Nanobody substitutions against a Nitrospinota STAS domain protein

The starting design was a 117-residue nanobody that set its three CDR loops and part of its framework against a mostly helical surface of the target, a STAS domain-containing protein from a Nitrospinota bacterium. All structures were computed rather than measured, so every effect on binding is a prediction.

Target sequence: MRIEIKKTGNVTVVELFGNIKTSDDYGLFKDTVDEMLKTGAINIILNCKEVHFINSSGLGRLILASKRVKENGGALKVTNLSDELMELFTFTMLDTKIQIYETEEEALKSFE

Starting nanobody: QVQLQESGGGLVEAGGSLRLSCLGSGLAFRLNLMGWFRQAPGKEREFVASIFRKSGNTNYADSVKGRFTISRDNAKNTVYLQMSSLKPEDTAVYYCAGKRGRGPIVWGQGTQVTVSS

Folding the sequences together gives this model.
Amino acid sequence: MRIEIKKTGNVTVVELFGNIKTSDDYGLFKDTVDEMLKTGAINIILNCKEVHFINSSGLGRLILASKRVKENGGALKVTNLSDELMELFTFTMLDTKIQIYETEEEALKSFE
Amino acid sequence: QVQLQESGGGLVEAGGSLRLSCLGSGLAFRLNLMGWFRQAPGKEREFVASIFRKSGNTNYADSVKGRFTISRDNAKNTVYLQMSSLKPEDTAVYYCAGKRGRGPIVWGQGTQVTVSS
């Protein structure tokens, strides 16, 4: 998995590339979230346009990250899910725990 | 119409095995994500396992990883849950479920699995 970060105002956009399915993927994701929280970046968008697969452990890591961000007074929001990932999120009820937007633009507006 | 019919539940001793089947009928072949949930007495329904019809990708709840295997037979429009190393904590009504896109989850009627100690 590869991660790119960009800032837009007070929002940090995290672009994820590839899969979230290995211990290395989980470690990279955790370290990225930890660093953002340490530097005060608490309004976070995960752009999943280039994410192909997330396993159950990866989904658990997303929930944990969302909870940690909320505990720090912010929000972690997800965008650009593929049709398969959207099915998985709604099937497992992650959409009740994590705010999902169709596009990055919509998610950016939600922080305004 | 989309209908899901579970079978294969029953009484089994701890450490034993069962194989659940979920037969889809009508337009059930259009469901892309298929899976199993379970509900123990006095608890909320919880996710167990899922499989995508198209990609074959699977997901499991942590509590069943390494003991349960989900599989599919697309020609028969059937999804299976092979349950091994069963524990009394696995006692529940097991529900087959399916989803297509943003549509609602389609539920089966459930099959009882009882694991005796």

Numbering is sequential along each chain and follows no antibody scheme. Target Phe91 lay among binder Leu33, Phe37, Phe47, Ser50, Ala97, Lys99 and Ile105. Binder Asn32 and the backbone of Gly101 hydrogen-bonded to target Glu87, and binder Arg102 formed a salt bridge with target Glu102. CDR2 met target Glu84, Phe53, Asn55 and Ser56. Each mutant was compared with the parent, meaning the best design up to that point.

1. G101R came out about level with the parent in the prediction. In CDR3, a backbone hydrogen bond to target Glu87 gave way to packing on Asp83 and Glu87 and a salt bridge to Asp83. Binder Lys99 and Arg102 also engaged Glu87, but binder Asn32 let go of it, so gains and losses may have cancelled. The parent was kept.

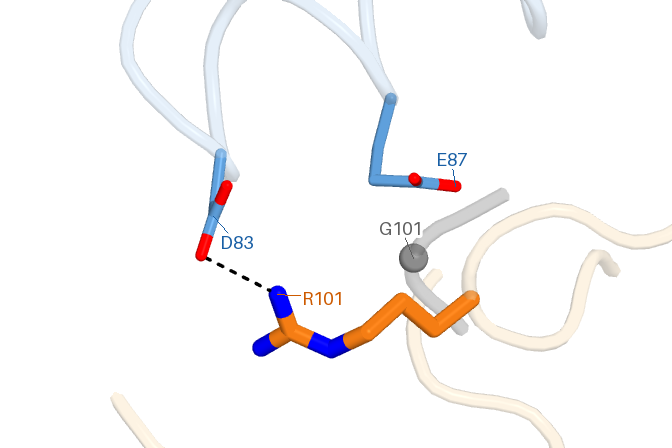
G101R is shown with the old residue in gray, the new side chain in orange, and target Asp83 and Glu87 in blue. Dashes in these pictures mark polar contacts in a single prediction; the text goes by what most predictions agree on, which may be fewer bonds.

2. S55Q+K99H fell far behind in the prediction and was dropped. In the parent, CDR2 Ser55 had only grazed target Glu84, while CDR3 Lys99 lay against target Thr90 and Phe91. The mutant could not be placed reliably. A rigid ring may be a poor replacement for lysine's flexible chain, but the two substitutions were not tested separately.

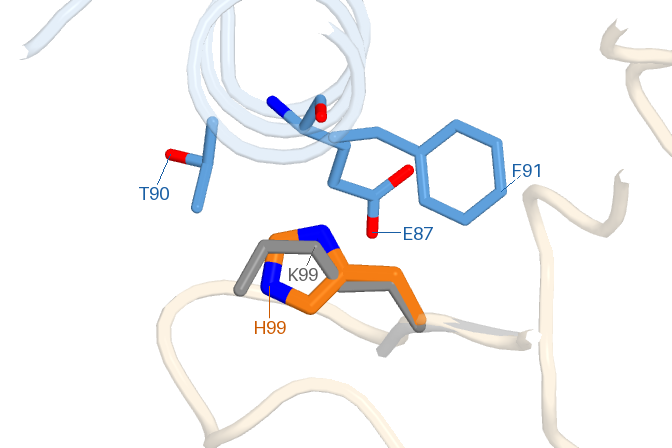
K99H is shown beside target Glu87, Thr90 and Phe91.

3. I105W came out far behind. The CDR3 isoleucine had rested against target Phe91, and with tryptophan there was no dependable model of the complex. The much larger indole probably crowded the space that the target's ring occupied. Ile105 stayed.

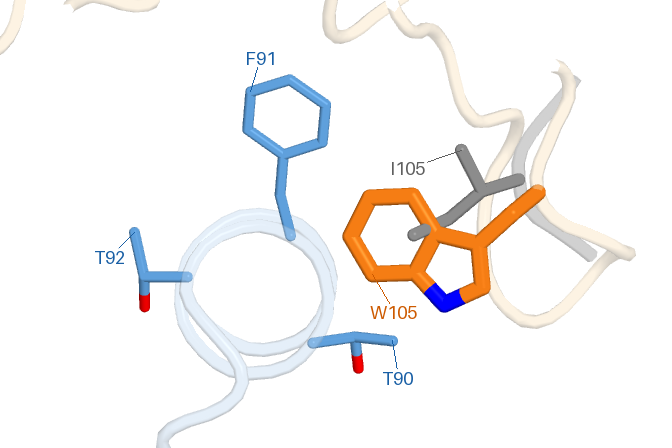
I105W appears with target Thr90, Phe91 and Thr92.

4. L33I came out ahead in the prediction and became the parent. In CDR1, leucine had touched target Glu87, Leu88 and Phe91, and isoleucine kept the two hydrophobic partners. Binder Phe52 gained contact with target Leu88, and binder Trp107 with target Met93. Moving the side chain's branch closer to the backbone may have let the nonpolar surfaces settle together.

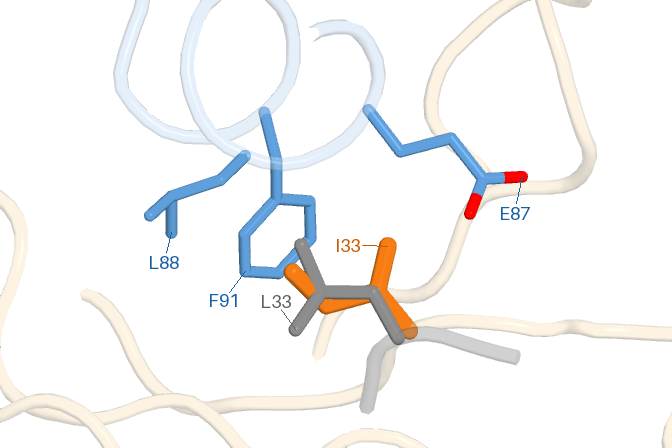
L33I is drawn with target Glu87, Leu88 and Phe91.

5. G35D put the design far behind its new parent and was discarded. Gly35, at the end of CDR1, had been just within reach of target Phe91, and the mutant had no trustworthy placement. Aspartate probably added both bulk and a poorly solvated charge next to the aromatic ring.

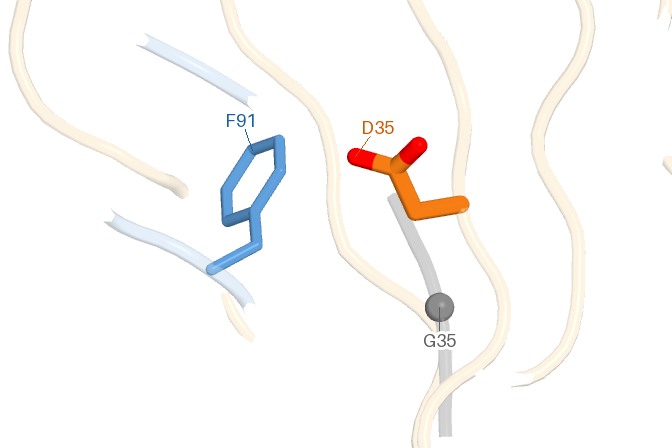
G35D is shown near target Phe91.

6. G35Q+I105L also finished far behind in the prediction and was dropped. Binder Gly35 had skimmed target Phe91 and binder Ile105 had packed against it, but the mutant's position was too uncertain to assign contacts. Either substitution could have disturbed the fit around that ring.

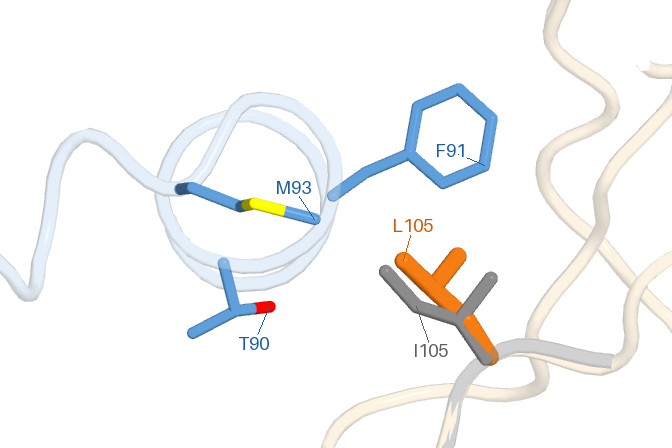
I105L is shown with target Thr90, Phe91 and Met93, with the mutant laid onto the parent's pose.

7. G101P made no clear predicted difference and was not kept. Proline, which has no amide hydrogen, lost the CDR3 backbone hydrogen bond to target Glu87, and binder Asn32 lost its hold there too. Binder Lys99 perhaps compensated by gaining a salt bridge to target Glu87 and a hydrogen bond to Thr90.

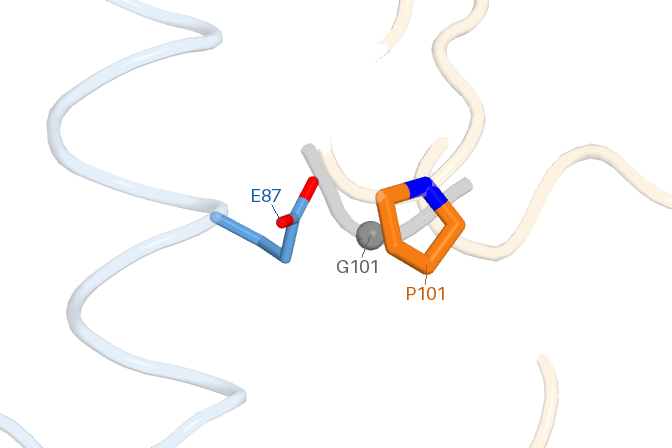
G101P appears beside target Glu87.

8. G35N came out far behind, and glycine stayed. Its light contact with target Phe91 gave way to a complex that could not be modeled with confidence. Since neutral asparagine fared like aspartate, charge alone was an unlikely cause. A lack of room fitted all three replacements at this CDR1 position.

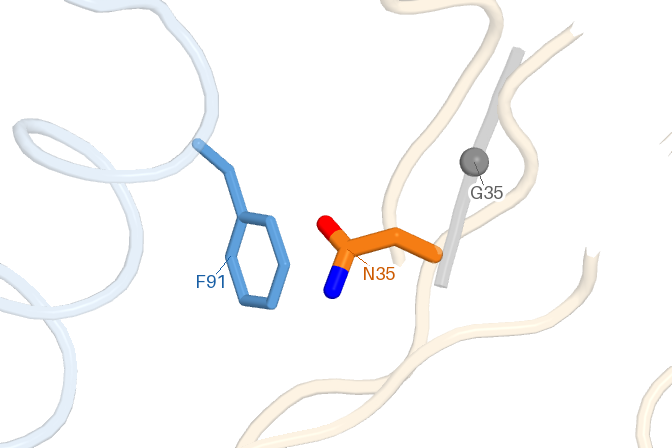
G35N is drawn next to target Phe91.

9. N59H moved ahead in the prediction and was carried forward. In the parent, this CDR2 asparagine had hydrogen-bonded to the backbone of target Ser56 and touched Leu88. Histidine bonded instead to the backbone of target Ile54 and lay against Asn55 and Leu88. A ring able to pack as well as hydrogen-bond seemed to suit this loop, despite the loss of a bond between binder Asp62 and target Ser57.

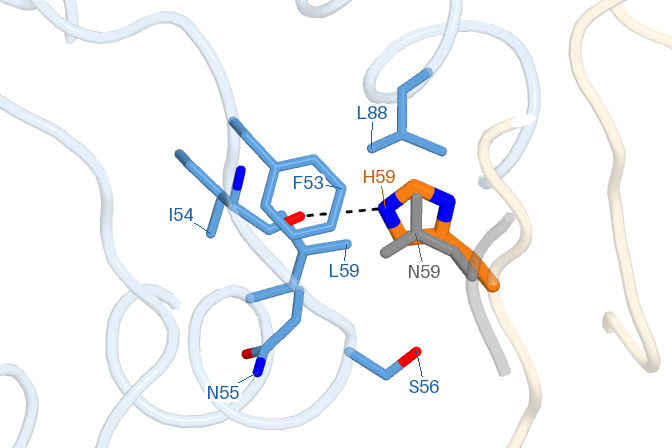
N59H is shown among target Phe53, Ile54, Asn55, Ser56, Leu59 and Leu88.

10. N32S left the prediction essentially unchanged. The shorter CDR1 side chain still hydrogen-bonded to target Glu87 but no longer packed against it, suggesting that this packing contributed little. The parent kept Asn32.

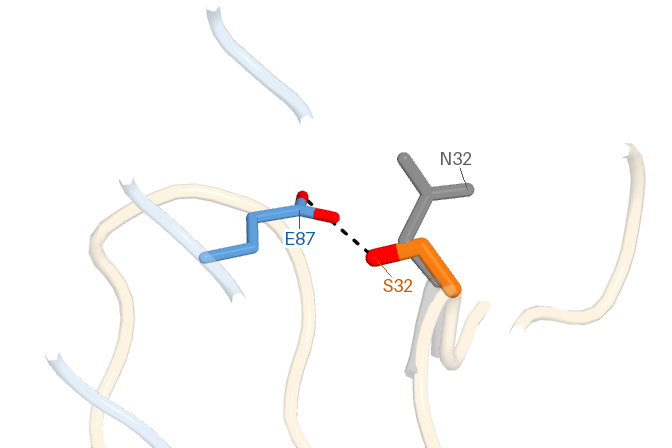
N32S appears with target Glu87.

11. H59Y came out even with the parent. Tyrosine preserved the CDR2 hydrogen bond to the backbone of target Ile54 and the packing on Asn55 and Leu88, and it also reached Ser56. Binder Ser55 lost a hydrogen bond to target Glu84. Either polar aromatic ring apparently served here, and histidine was retained.

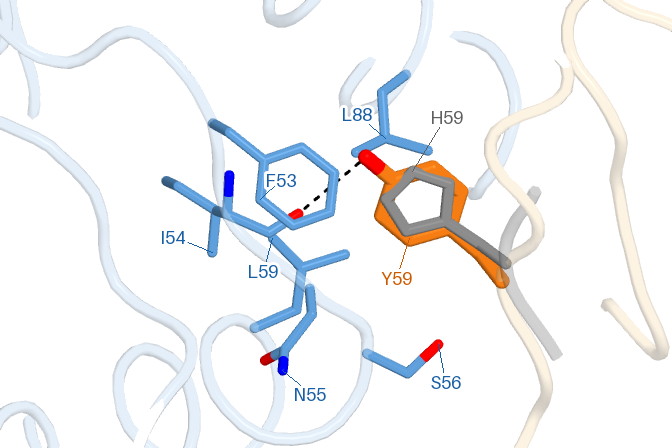
H59Y is drawn among target Phe53, Ile54, Asn55, Ser56, Leu59 and Leu88.

12. K99N fell behind in the prediction and was set aside. The CDR3 lysine had lain against target Thr90 and Phe91, which asparagine scarcely reached. Binder Gly101 lost its backbone bond to target Glu87, although binder Arg102 gained contact with target Met86. Lysine's long hydrocarbon stem probably supplied packing that a short amide could not.

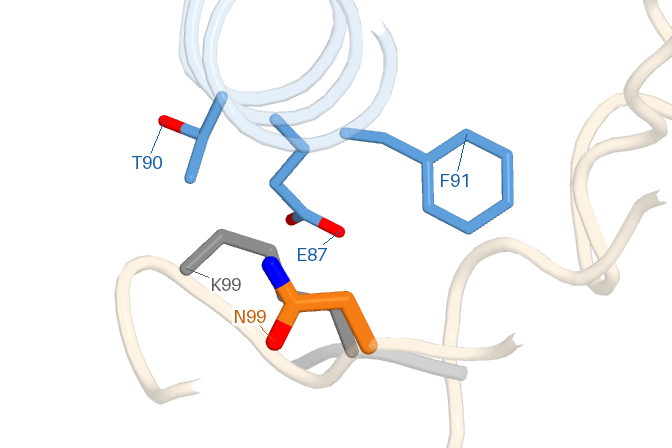
K99N is shown with target Glu87, Thr90 and Phe91.

13. G101Y ended neither ahead nor behind, and was not adopted. In place of glycine's backbone bond to target Glu87, tyrosine hydrogen-bonded to Asp83 and packed on both residues. Binder Lys99 and Arg102 again took up Glu87 as binder Asn32 released it. This CDR3 position seemed to allow an exchange of polar contacts without net benefit.

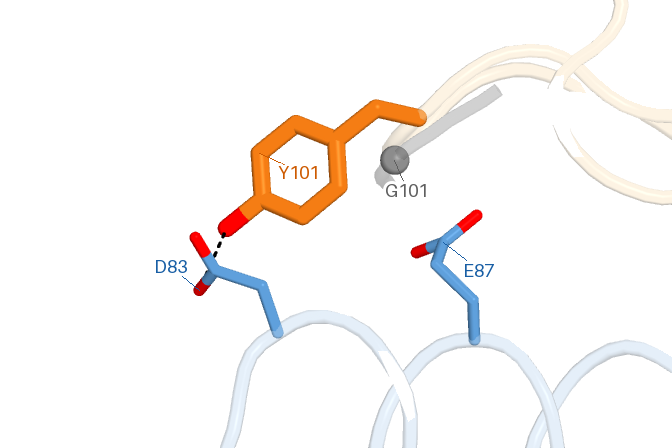
G101Y appears beside target Asp83 and Glu87.

14. M34L was on a par with the parent in the prediction. Both side chains made only marginal contact with target Phe91, so this conservative CDR1 substitution probably changed little at the interface. Met34 remained.

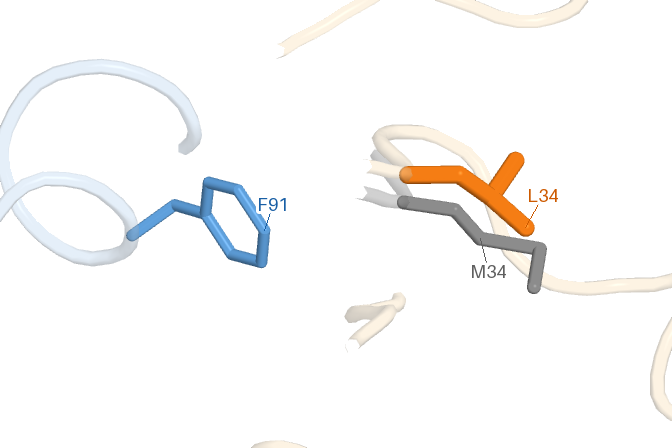
M34L is drawn near target Phe91.

15. I33M came out far behind, and isoleucine stayed in CDR1. Methionine kept the contacts with target Leu88 and Phe91 and added Glu87, the same set that the original leucine had, so the contacts did not explain the size of the drop. The position may favor a compact, beta-branched side chain over a longer, flexible one.

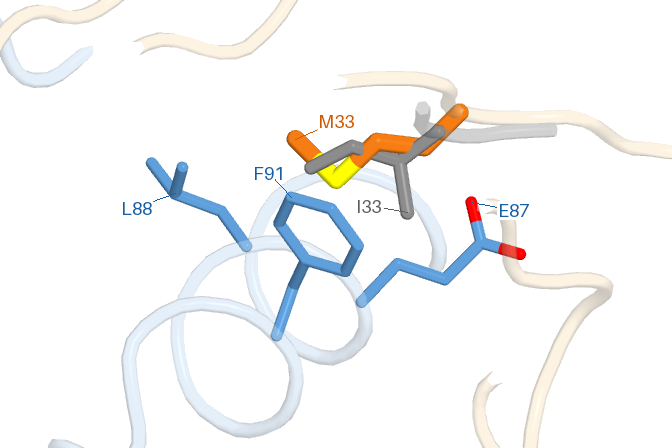
I33M is shown with target Glu87, Leu88 and Phe91.

16. N57H+R100L pulled ahead in the prediction, and both substitutions passed into the parent. In CDR2, histidine packed on target Phe53 and hydrogen-bonded to Glu84, as asparagine had. In CDR3, leucine only brushed target Glu87, like arginine before it. The unchanged contacts offered no explanation. Histidine's ring may have fitted better against Phe53, but neither substitution could be credited alone.

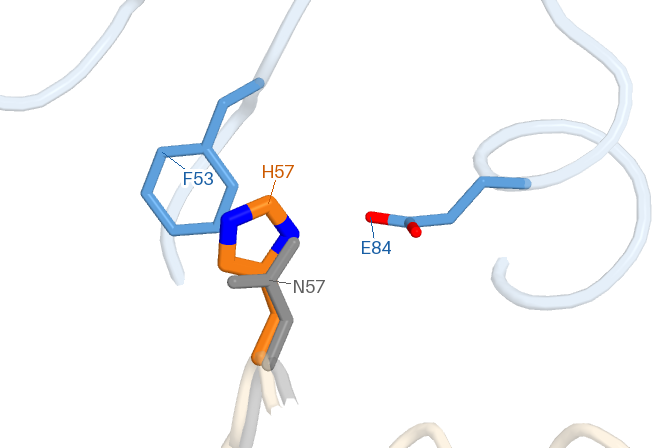
N57H appears with target Phe53 and Glu84.

17. H59N+I105L landed far behind and was dropped. Restoring the CDR2 asparagine moved its hydrogen bond from the backbone of target Ile54 back to that of Ser56, while the CDR3 leucine still touched target Phe91. Binder Asp62 regained its bond to target Ser57, and binder Gly101 lost its bond to target Glu87. Undoing N59H probably accounted for some of the loss, but I105L was never tested alone.

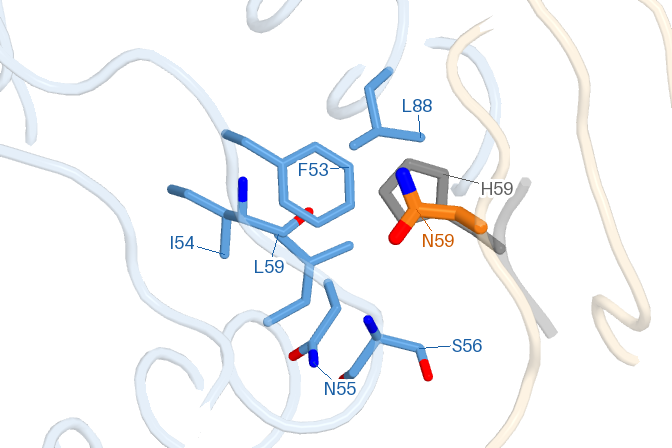
H59N is shown among target Phe53, Ile54, Asn55, Ser56, Leu59 and Leu88.

18. F52Y came out behind in the prediction and was not kept. The CDR2 phenylalanine had packed on target Glu84, Glu87 and Leu88. Tyrosine gained a hydrogen bond to the Glu84 backbone but left Glu87. Binder Ser55 and His57 both lost their bonds to Glu84, and binder Lys99 lost contact with target Thr90. The added hydroxyl appeared to disrupt more than it supplied.

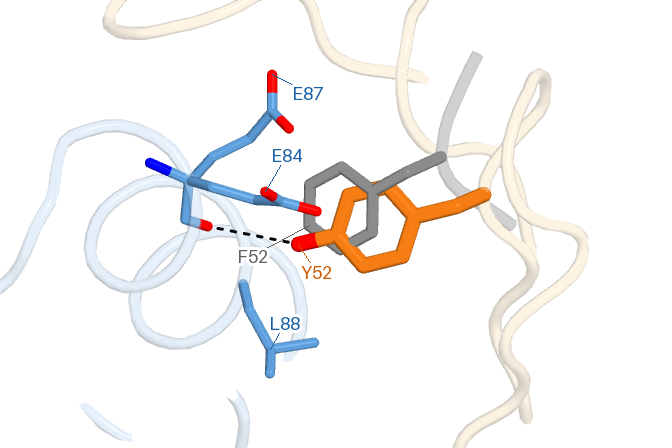
F52Y is drawn with target Glu84, Glu87 and Leu88.

19. H57S left the design behind the parent, so histidine stayed. Serine lost both the packing on target Phe53 and the hydrogen bond to Glu84, which it now hardly touched. It was probably too short to span the two from this CDR2 position.

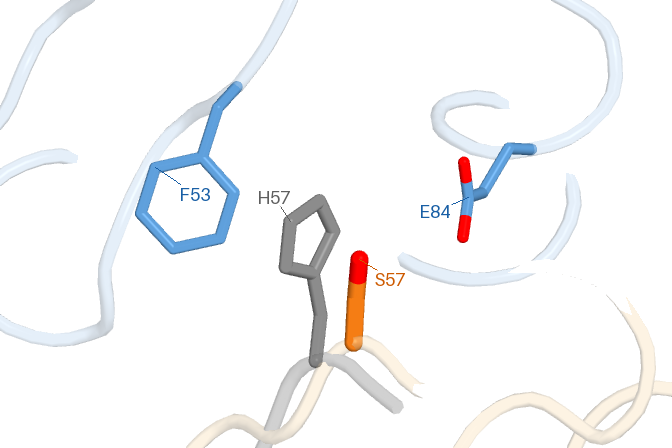
H57S appears beside target Phe53 and Glu84.

The best design overall was mutant 16, carrying L33I+N57H+N59H+R100L. It came out far ahead of the starting nanobody in the prediction, and its interface was modeled with moderate confidence.

Final nanobody: QVQLQESGGGLVEAGGSLRLSCLGSGLAFRLNIMGWFRQAPGKEREFVASIFRKSGHTHYADSVKGRFTISRDNAKNTVYLQMSSLKPEDTAVYYCAGKLGRGPIVWGQGTQVTVSS

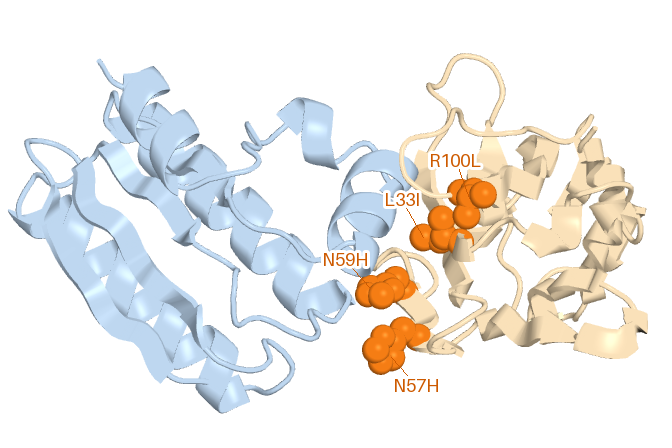
The whole final complex is shown with the target in pale blue, the binder in pale orange, and side chains that differ from the start as orange spheres.

Against this target, the predictions favored a close-fitting, largely nonpolar pocket around target Phe91. On the binder, that meant isoleucine at 33, glycine at 35, the long lysine chain at 99 and isoleucine at 105, alongside framework Phe37 and Phe47, which were never varied. They also favored rings in CDR2: phenylalanine at 52 against target Glu84, Glu87 and Leu88, histidine at 57 spanning target Phe53 and Glu84 (its gain came together with binder Leu100), and histidine or tyrosine at 59 bonding to the backbone of target Ile54.

Binder positions 32, 34 and 101 tolerated the substitutions tried, and new salt bridges to target Asp83 or Glu87 brought no net predicted gain. The changes to avoid in the binder, according to the predictions, were aspartate or an amide side chain at 35, tryptophan at 105, methionine at 33, an added hydroxyl at 52, and shortening to serine at 57 or asparagine at 99.